A loop methionine, flanked by a second methionine and a lysine, stood out at this site on the chalcone isomerase domain-containing protein from Acidobacteriota. The starting design was a 68-residue helical minibinder. All structures and binding effects here were model predictions, and experiments might show otherwise.

Target sequence: MRRWMVFALLLLLSGSSVGAGELAGVTLPDQVTVGGKNLALNGMGVRKKMMIKVYVAGLYLEQRSADPAAIVGSDSTKRVVMHFTTNMATKSKMDDAWREGFEANSPDSFAALADRVSTFIGFFGDMKDGDEIVLTVSPGAGTAAALNGEEKGTITGDDFGDALLKVWLGAHPPSEDLKAGLLGK

Starting binder: ETKDEREEREDREANKKFAKLAGFENIEEFIKSLLAYAKGVKNEKTERIRKFLEKNGDEFDKPFRGIL

The two are predicted to dock like this:
Amino acid sequence: MRRWMVFALLLLLSGSSVGAGELAGVTLPDQVTVGGKNLALNGMGVRKKMMIKVYVAGLYLEQRSADPAAIVGSDSTKRVVMHFTTNMATKSKMDDAWREGFEANSPDSFAALADRVSTFIGFFGDMKDGDEIVLTVSPGAGTAAALNGEEKGTITGDDFGDALLKVWLGAHPPSEDLKAGLLGK
Amino acid sequence: ETKDEREEREDREANKKFAKLAGFENIEEFIKSLLAYAKGVKNEKTERIRKFLEKNGDEFDKPFRGIL
């Protein structure tokens, strides 16, 4: 019956979101904690196709970097967040886009990755507005995938984690503006 | 012209064609309705978009690739 007792608890919960990145109506926190490590938001970008905003992505790194090769080759933990802004990213379109991204940016290793790419794609379905994919690349431990906060699985091999990052940061990214945004440019 | 600028220009030209095919007065009306459809809005114009995509999905899907 005394409303102010609830206020004290709420104030304690309001701390620490010291900053956030915002792009295209999507807000991502400036920092996240992954396995006891602090990752900072390195950059954000928007993927558009046919005038449709498909998703907003954020790249999280232990140390900020604008160098794709240094990011991919680092032994640090990396995270990519994909926040979907459309209902039109069907599973069929996403599956094709994943395979194209892996093959275009990791052509020499694609044959060795193919079964793991198929397993990875199988974690996801049709994407809806507001859906969020979280991909955590941990060298030595594999690549963990979550959809809307549900853990879907972990893909083994540092070669897979490197190839996944190259989908956005490689030599043939689907969008140069998205790559530049993720690099903080 | 960057790769992304070329893609956006080509996407706009494709959407101009689709606007006519879908029976919209202009590209701006088509794009507005397409964006509303993509966000899950349901009204007379987004129903027109849905019917257009059902009939012409293969043609629309050709430029709507590489969405990563």
């Amino acid at each position: 019956m005394r409303r102010w007792m609830v206020f004290a608890l709420l104030l304690l919960l309001s701390g620490s979101s010291v900053g956030a990145g915002e792009l295209a109506g999507v807000t991502l926190p400036d920092q996240v904690t992954v396995g006891g490590k602090n990752l900072a938001l390195n950059g954000m970008g928007v993927r558009k196709k046919m005038m449709i905003k498909v998703y907003v992505a954020g790249l999280y790194l232990e140390q900020r970097s604008a160098d794709p090769a240094a990011i991919v080759g680092s032994d640090s933990t990396k995270r990519v967040v994909m926040h979907f802004t459309t209902n039109m990213a069907t599973k069929s379109k996403m599956d094709d886009a994943w395979r194209e991204g892996f093959e275009a940016n990791s052509p020499d290793s694609f044959a060795a990755l193919a079964d793991r790419v198929s397993t990875f794609i199988g974690f996801f379905g049709d994407m809806k507005d507001g859906d969020e994919i979280v991909l955590t690349v941990s060298p030595g431990a594999g690549t963990a995938a979550a959809l809307n906060g549900e853990e879907k699985g972990t893909i083994t091999g540092d070669d897979f984690g490197d190839a996944l990052l190259k989908v956005w940061l490689g030599a043939h990214p689907p969008s140069e503006d998205l790559k530049a945004g993720l690099l903080g440019k | 012209e960057t790769k992304d600028e070329r893609e956006e220009r080509e996407d706009r030209e494709a959407n101009k064609k689709f606007a006519k095919l879908a029976g919209f007065e202009n590209i701006e009306e088509f794009i507005k309705s397409l964006l509303a459809y993509a966000k899950g809005v349901k009204n007379e114009k987004t129903e027109r978009i849905r019917k257009f995509l059902e009939k012409n999905g293969d043609e629309f899907d050709k430029p709507f690739r590489g969405i990563l």

The binder's first helix ran past target Lys49, Met50 and Met51. Its second and third helices met target Met88, and its tail reached toward target Tyr55 and Trp98.

The I31V variant was predicted to roughly match the running best, at this point the starting design. Ile31, in the binder's second helix, had packed against target Met51, whereas the shorter valine only grazed Met50, Met51 and Ile52. That packing seemed to matter little, and isoleucine stayed.

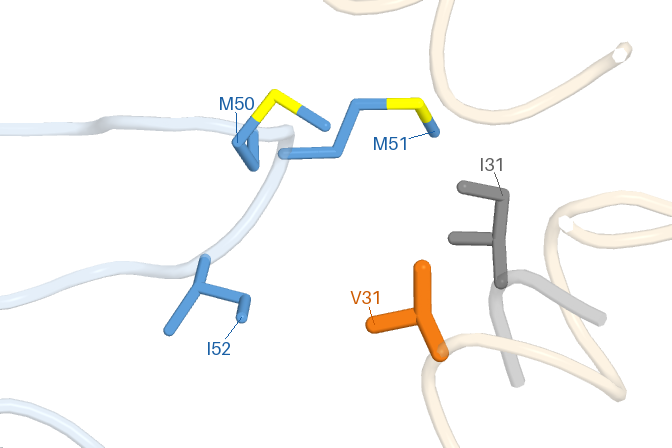
I31V beside target Met50, Met51 and Ile52, with the old side chain gray, the new one orange and target residues blue. Each close-up shows one of several predicted models, with close polar atoms joined by dashes; a bond that most other predictions lack is treated as absent in the text.

With K3Y, modelled binding was far weaker. Lys3, early in the first helix, had hydrogen-bonded to the backbone of target Pro173. Tyrosine merely brushed target Pro174, and binder Asp4 lost its hydrogen bond to target Ser175. The ring may have unsettled this end of the helix.

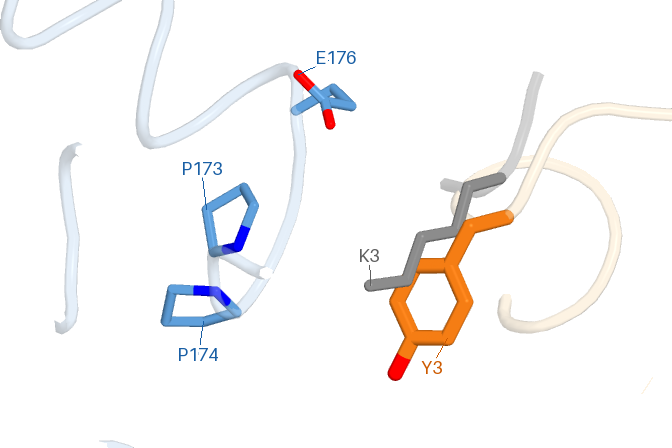
K3Y near target Pro173, Pro174 and Glu176.

F60Y was expected to strengthen binding, and it became the running best. Both rings packed against target Met88 from the third helix. Binder Ala38 lost its contact with that methionine, and binder Pro63 lost a backbone hydrogen bond to target Lys49. The added hydroxyl might suit a partly exposed position, but the contacts did not explain the gain.

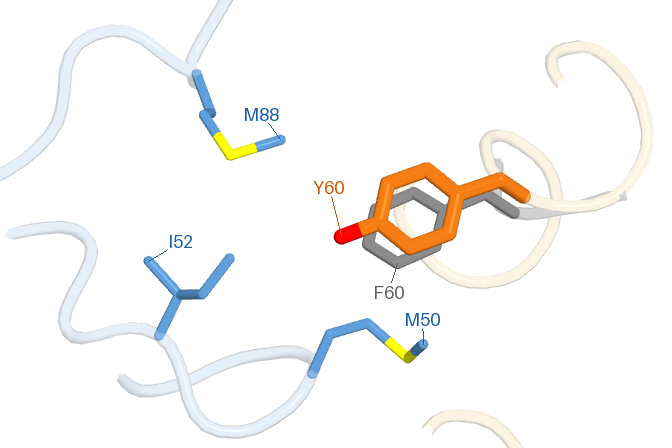
F60Y with target Met50, Ile52 and Met88.

What L34F did, in the model, was reduce binding. Phenylalanine kept the leucine's contact with target Met88, which binder Phe64 now also touched, but neighbouring binder Leu35 came away from target Ile52. A rigid ring may have been too bulky for this part of the second helix.

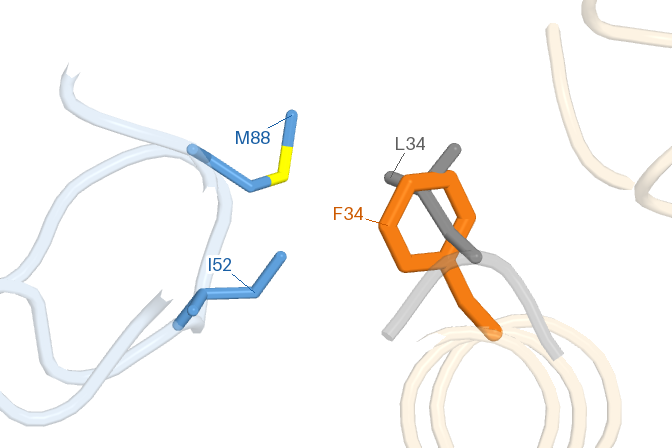
L34F beside target Ile52 and Met88.

I27E underperformed the running best in the prediction. Ile27, in the second helix, had rested on target Met51, which glutamate scarcely reached. Binder Ala14 also left target Met50, although new contacts formed with target Met51, Ile52 and Met88. A carboxylate was probably a poor substitute for a hydrocarbon next to methionine.

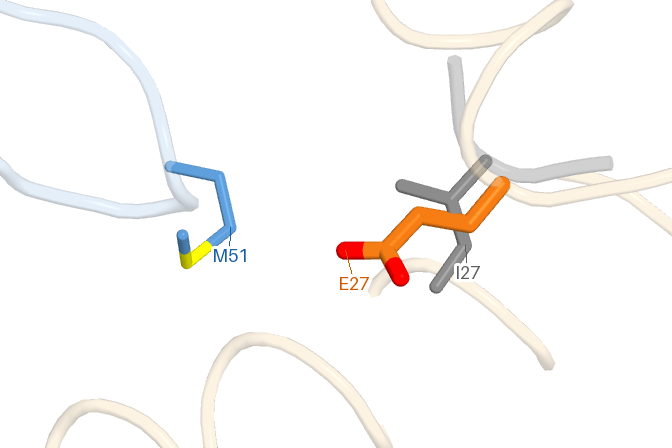
I27E next to target Met51.

The D11E variant was computed to bind less strongly. Glutamate preserved this first-helix position's salt bridge to target Lys49 and its hydrogen bond to the Met50 backbone. However, binder Glu7 lost its salt bridge to target Arg47, Lys3 lost its bond to target Pro173, and Glu8 approached the like charge of target Asp177. The extra methylene may have nudged the helix out of position.

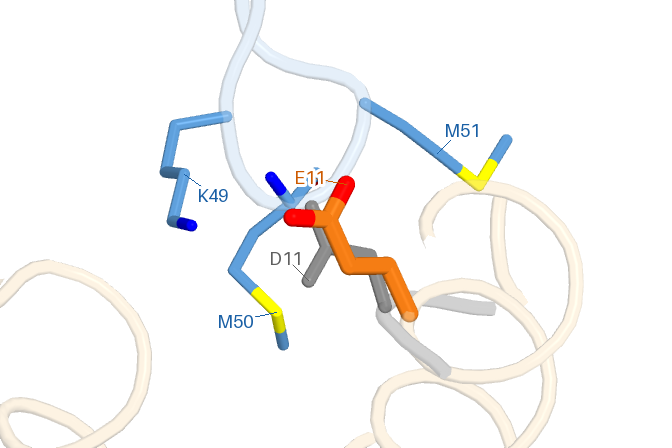
D11E with target Lys49, Met50 and Met51.

R12Y was expected to leave binding about the same. Arginine and tyrosine both lay against target Met51 from the first helix, suggesting that either an aliphatic stem or a ring could cover it. Nearby contacts shifted without net benefit, and arginine stayed.

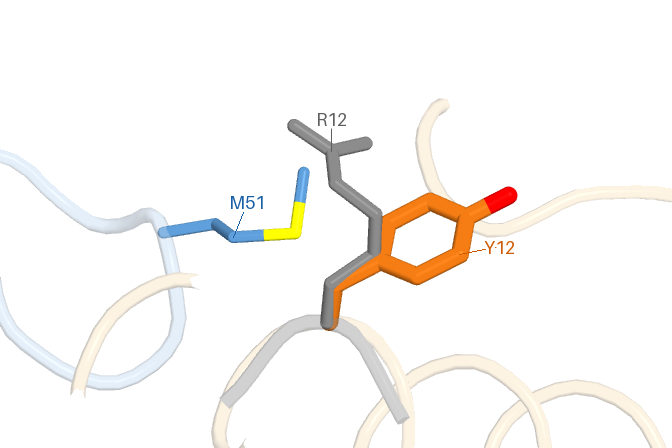
R12Y against target Met51.

In the model, I67F made essentially no difference. This tail residue kept its backbone hydrogen bond to target Arg47 and its packing on Val54 and Lys93, while trading Ala89 for Lys49 and Met94. The target apparently had room for either hydrophobic shape, and isoleucine was retained.

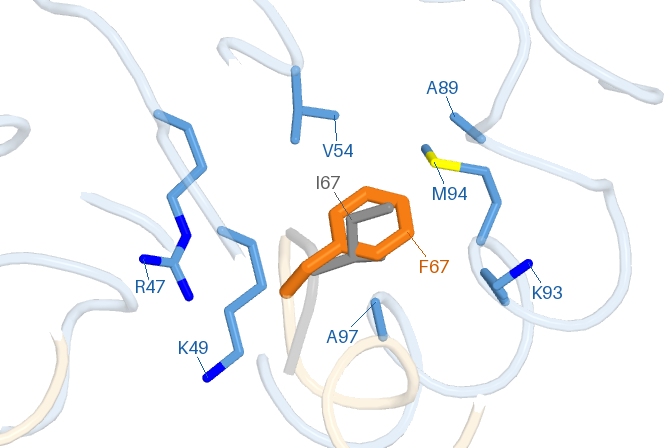
I67F among target Arg47, Lys49, Val54, Ala89, Lys93 and Met94.

N15K was predicted to fall far below the running best. Asn15, in the first helix, had packed on target Met50 and hydrogen-bonded to its backbone. With lysine, the binder could not be placed reliably, so there were no new contacts to compare. A short, neutral amide plausibly fitted this loop in a way that a long, charged chain could not.

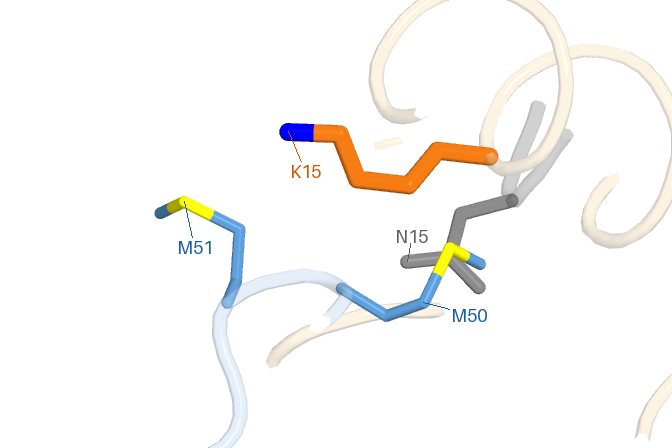
N15K beside target Met50 and Met51.

Computed binding was much weaker for L68I. The binder's terminal leucine had packed among target Tyr55, Ala97, Trp98 and Val167. Isoleucine gained target Met82, Met94 and further backbone hydrogen bonds, but stopped packing on Tyr55, while binder Ile67 lost target Ala89 and Lys93. Branching closer to the backbone may have reseated the tail in a way the new contacts could not offset.

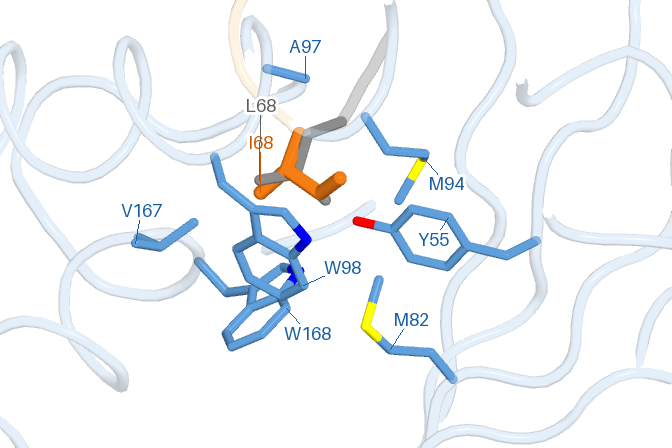
L68I among target Tyr55, Met82, Met94, Ala97, Trp98 and Val167.

L34I was expected to improve binding and joined F60Y in the running best. Isoleucine packed on target Met88 as leucine had, so the contacts offered no explanation. Given the phenylalanine result, a compact aliphatic shape may simply have fitted best.

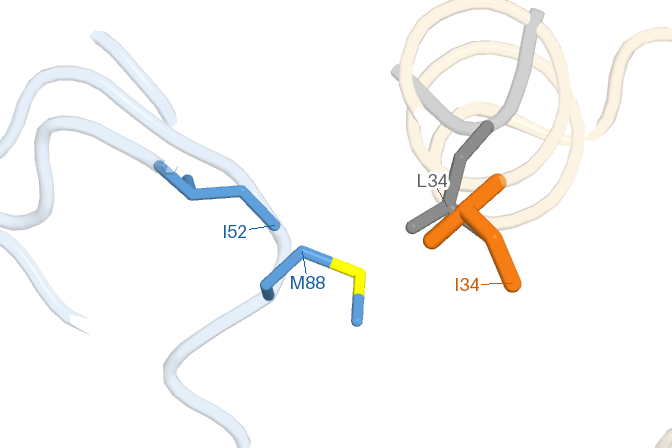
L34I beside target Ile52 and Met88.

On this new background, I31V again left modelled binding much as it was. This time valine kept the packing on target Met51, while binder Lys39 formed a salt bridge with target Asp129 and binder Phe64 touched target Ile52. These additions brought no clear advantage, and Ile31 remained.

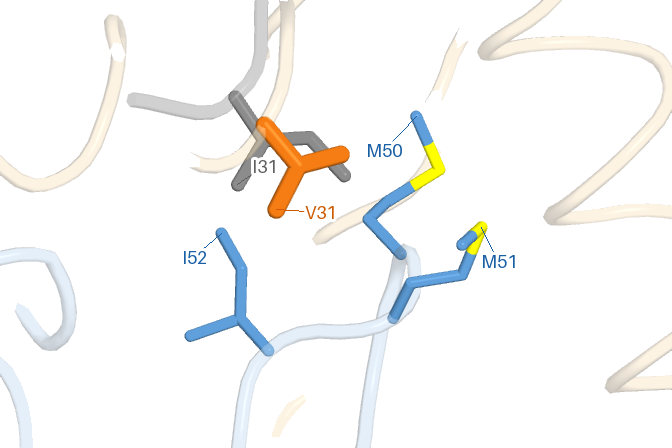
I31V with target Met50, Met51 and Ile52.

The prediction placed I34K below the running best. Lysine still packed on target Met88, and binder Phe64 gained a contact there too. The cost probably came from putting a flexible, charged chain on a hydrophobic patch, so Ile34 stayed.

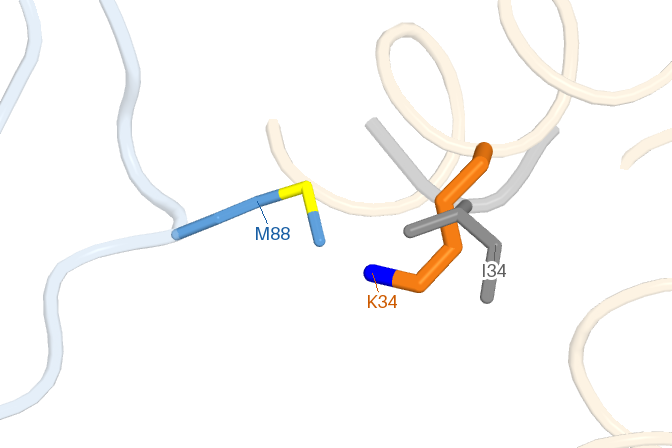
I34K against target Met88.

The P63A variant was computed to bind more strongly and became the running best. Like proline, alanine touched target Met50 from the end of the third helix. Binder Phe64 gained packing on target Lys49 and Ile52, and binder Ala38 returned to target Met88. Removing proline's backbone constraint may have let the adjoining tail settle.

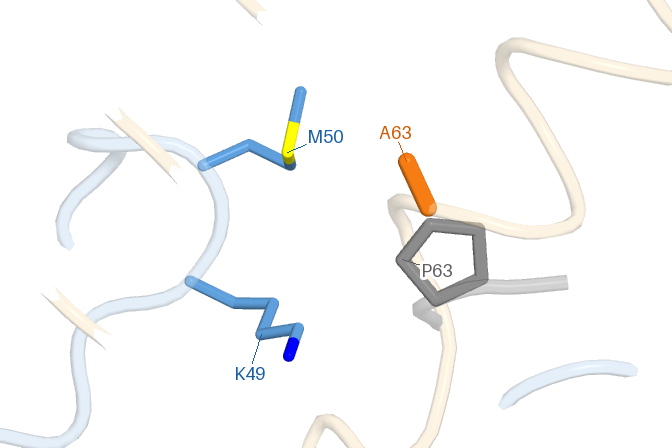
P63A near target Lys49 and Met50.

K3E was expected to have little effect on binding. Glutamate gave up the hydrogen bond to target Pro173 and found no lasting partner. That bond therefore looked dispensable, and its loss alone was unlikely to explain the tyrosine result. Lysine was kept.

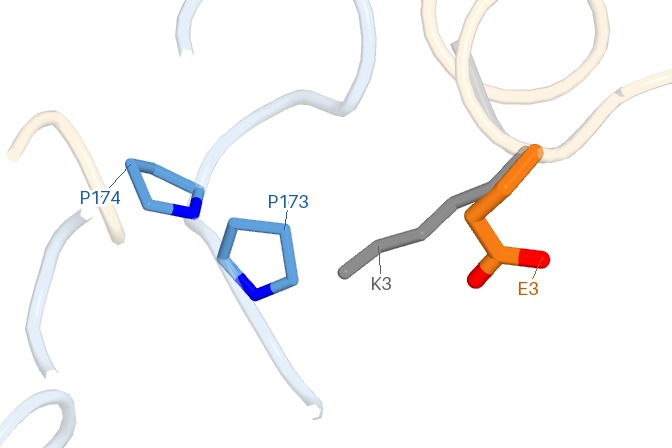
K3E near target Pro173 and Pro174.

A63W left predicted binding roughly where it was. Tryptophan packed on target Met50 as alanine had, while binder Phe64 gained target Val54 and binder Ala38 lost target Met88. Such different side chains faring alike suggested that the earlier gain came from removing proline. Alanine stayed.

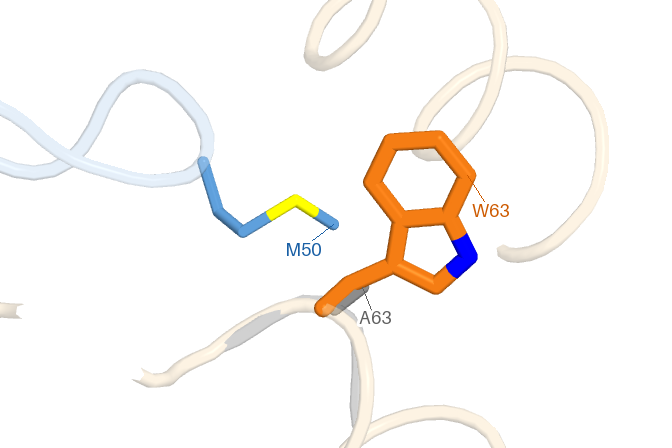
A63W against target Met50.

The best design overall carried L34I+F60Y+P63A. It was predicted to bind far better than the start, with a confidently modelled interface.

Final binder: ETKDEREEREDREANKKFAKLAGFENIEEFIKSILAYAKGVKNEKTERIRKFLEKNGDEYDKAFRGIL

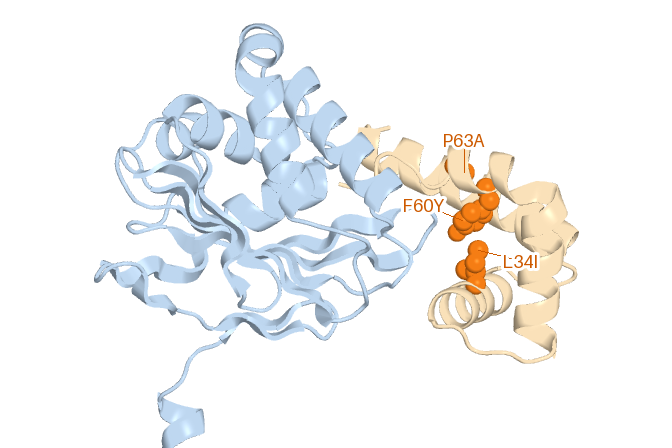
The final complex, with the target pale blue, the binder pale orange and the changed side chains as orange spheres.

Taken together, the predictions favored short polar side chains along the target's Lys49 and Met50: aspartate at binder position 11 and asparagine at 15, with Glu7 bridging to target Arg47 and Lys49. They favored hydrophobic cover for the methionines, with binder Ile27 on target Met51, and binder Ile34 and Tyr60 on target Met88. In the tail, they favored leucine at 68 against target Tyr55 and Trp98, and a residue other than proline at 63. Binder Phe64 contacted much of the site but was never varied.

Binder positions 12, 31 and 67 tolerated the alternatives tried. The predictions argued against a ring at 3 or 34, charge at 15, 27 or 34, a longer acid at 11 and isoleucine at 68.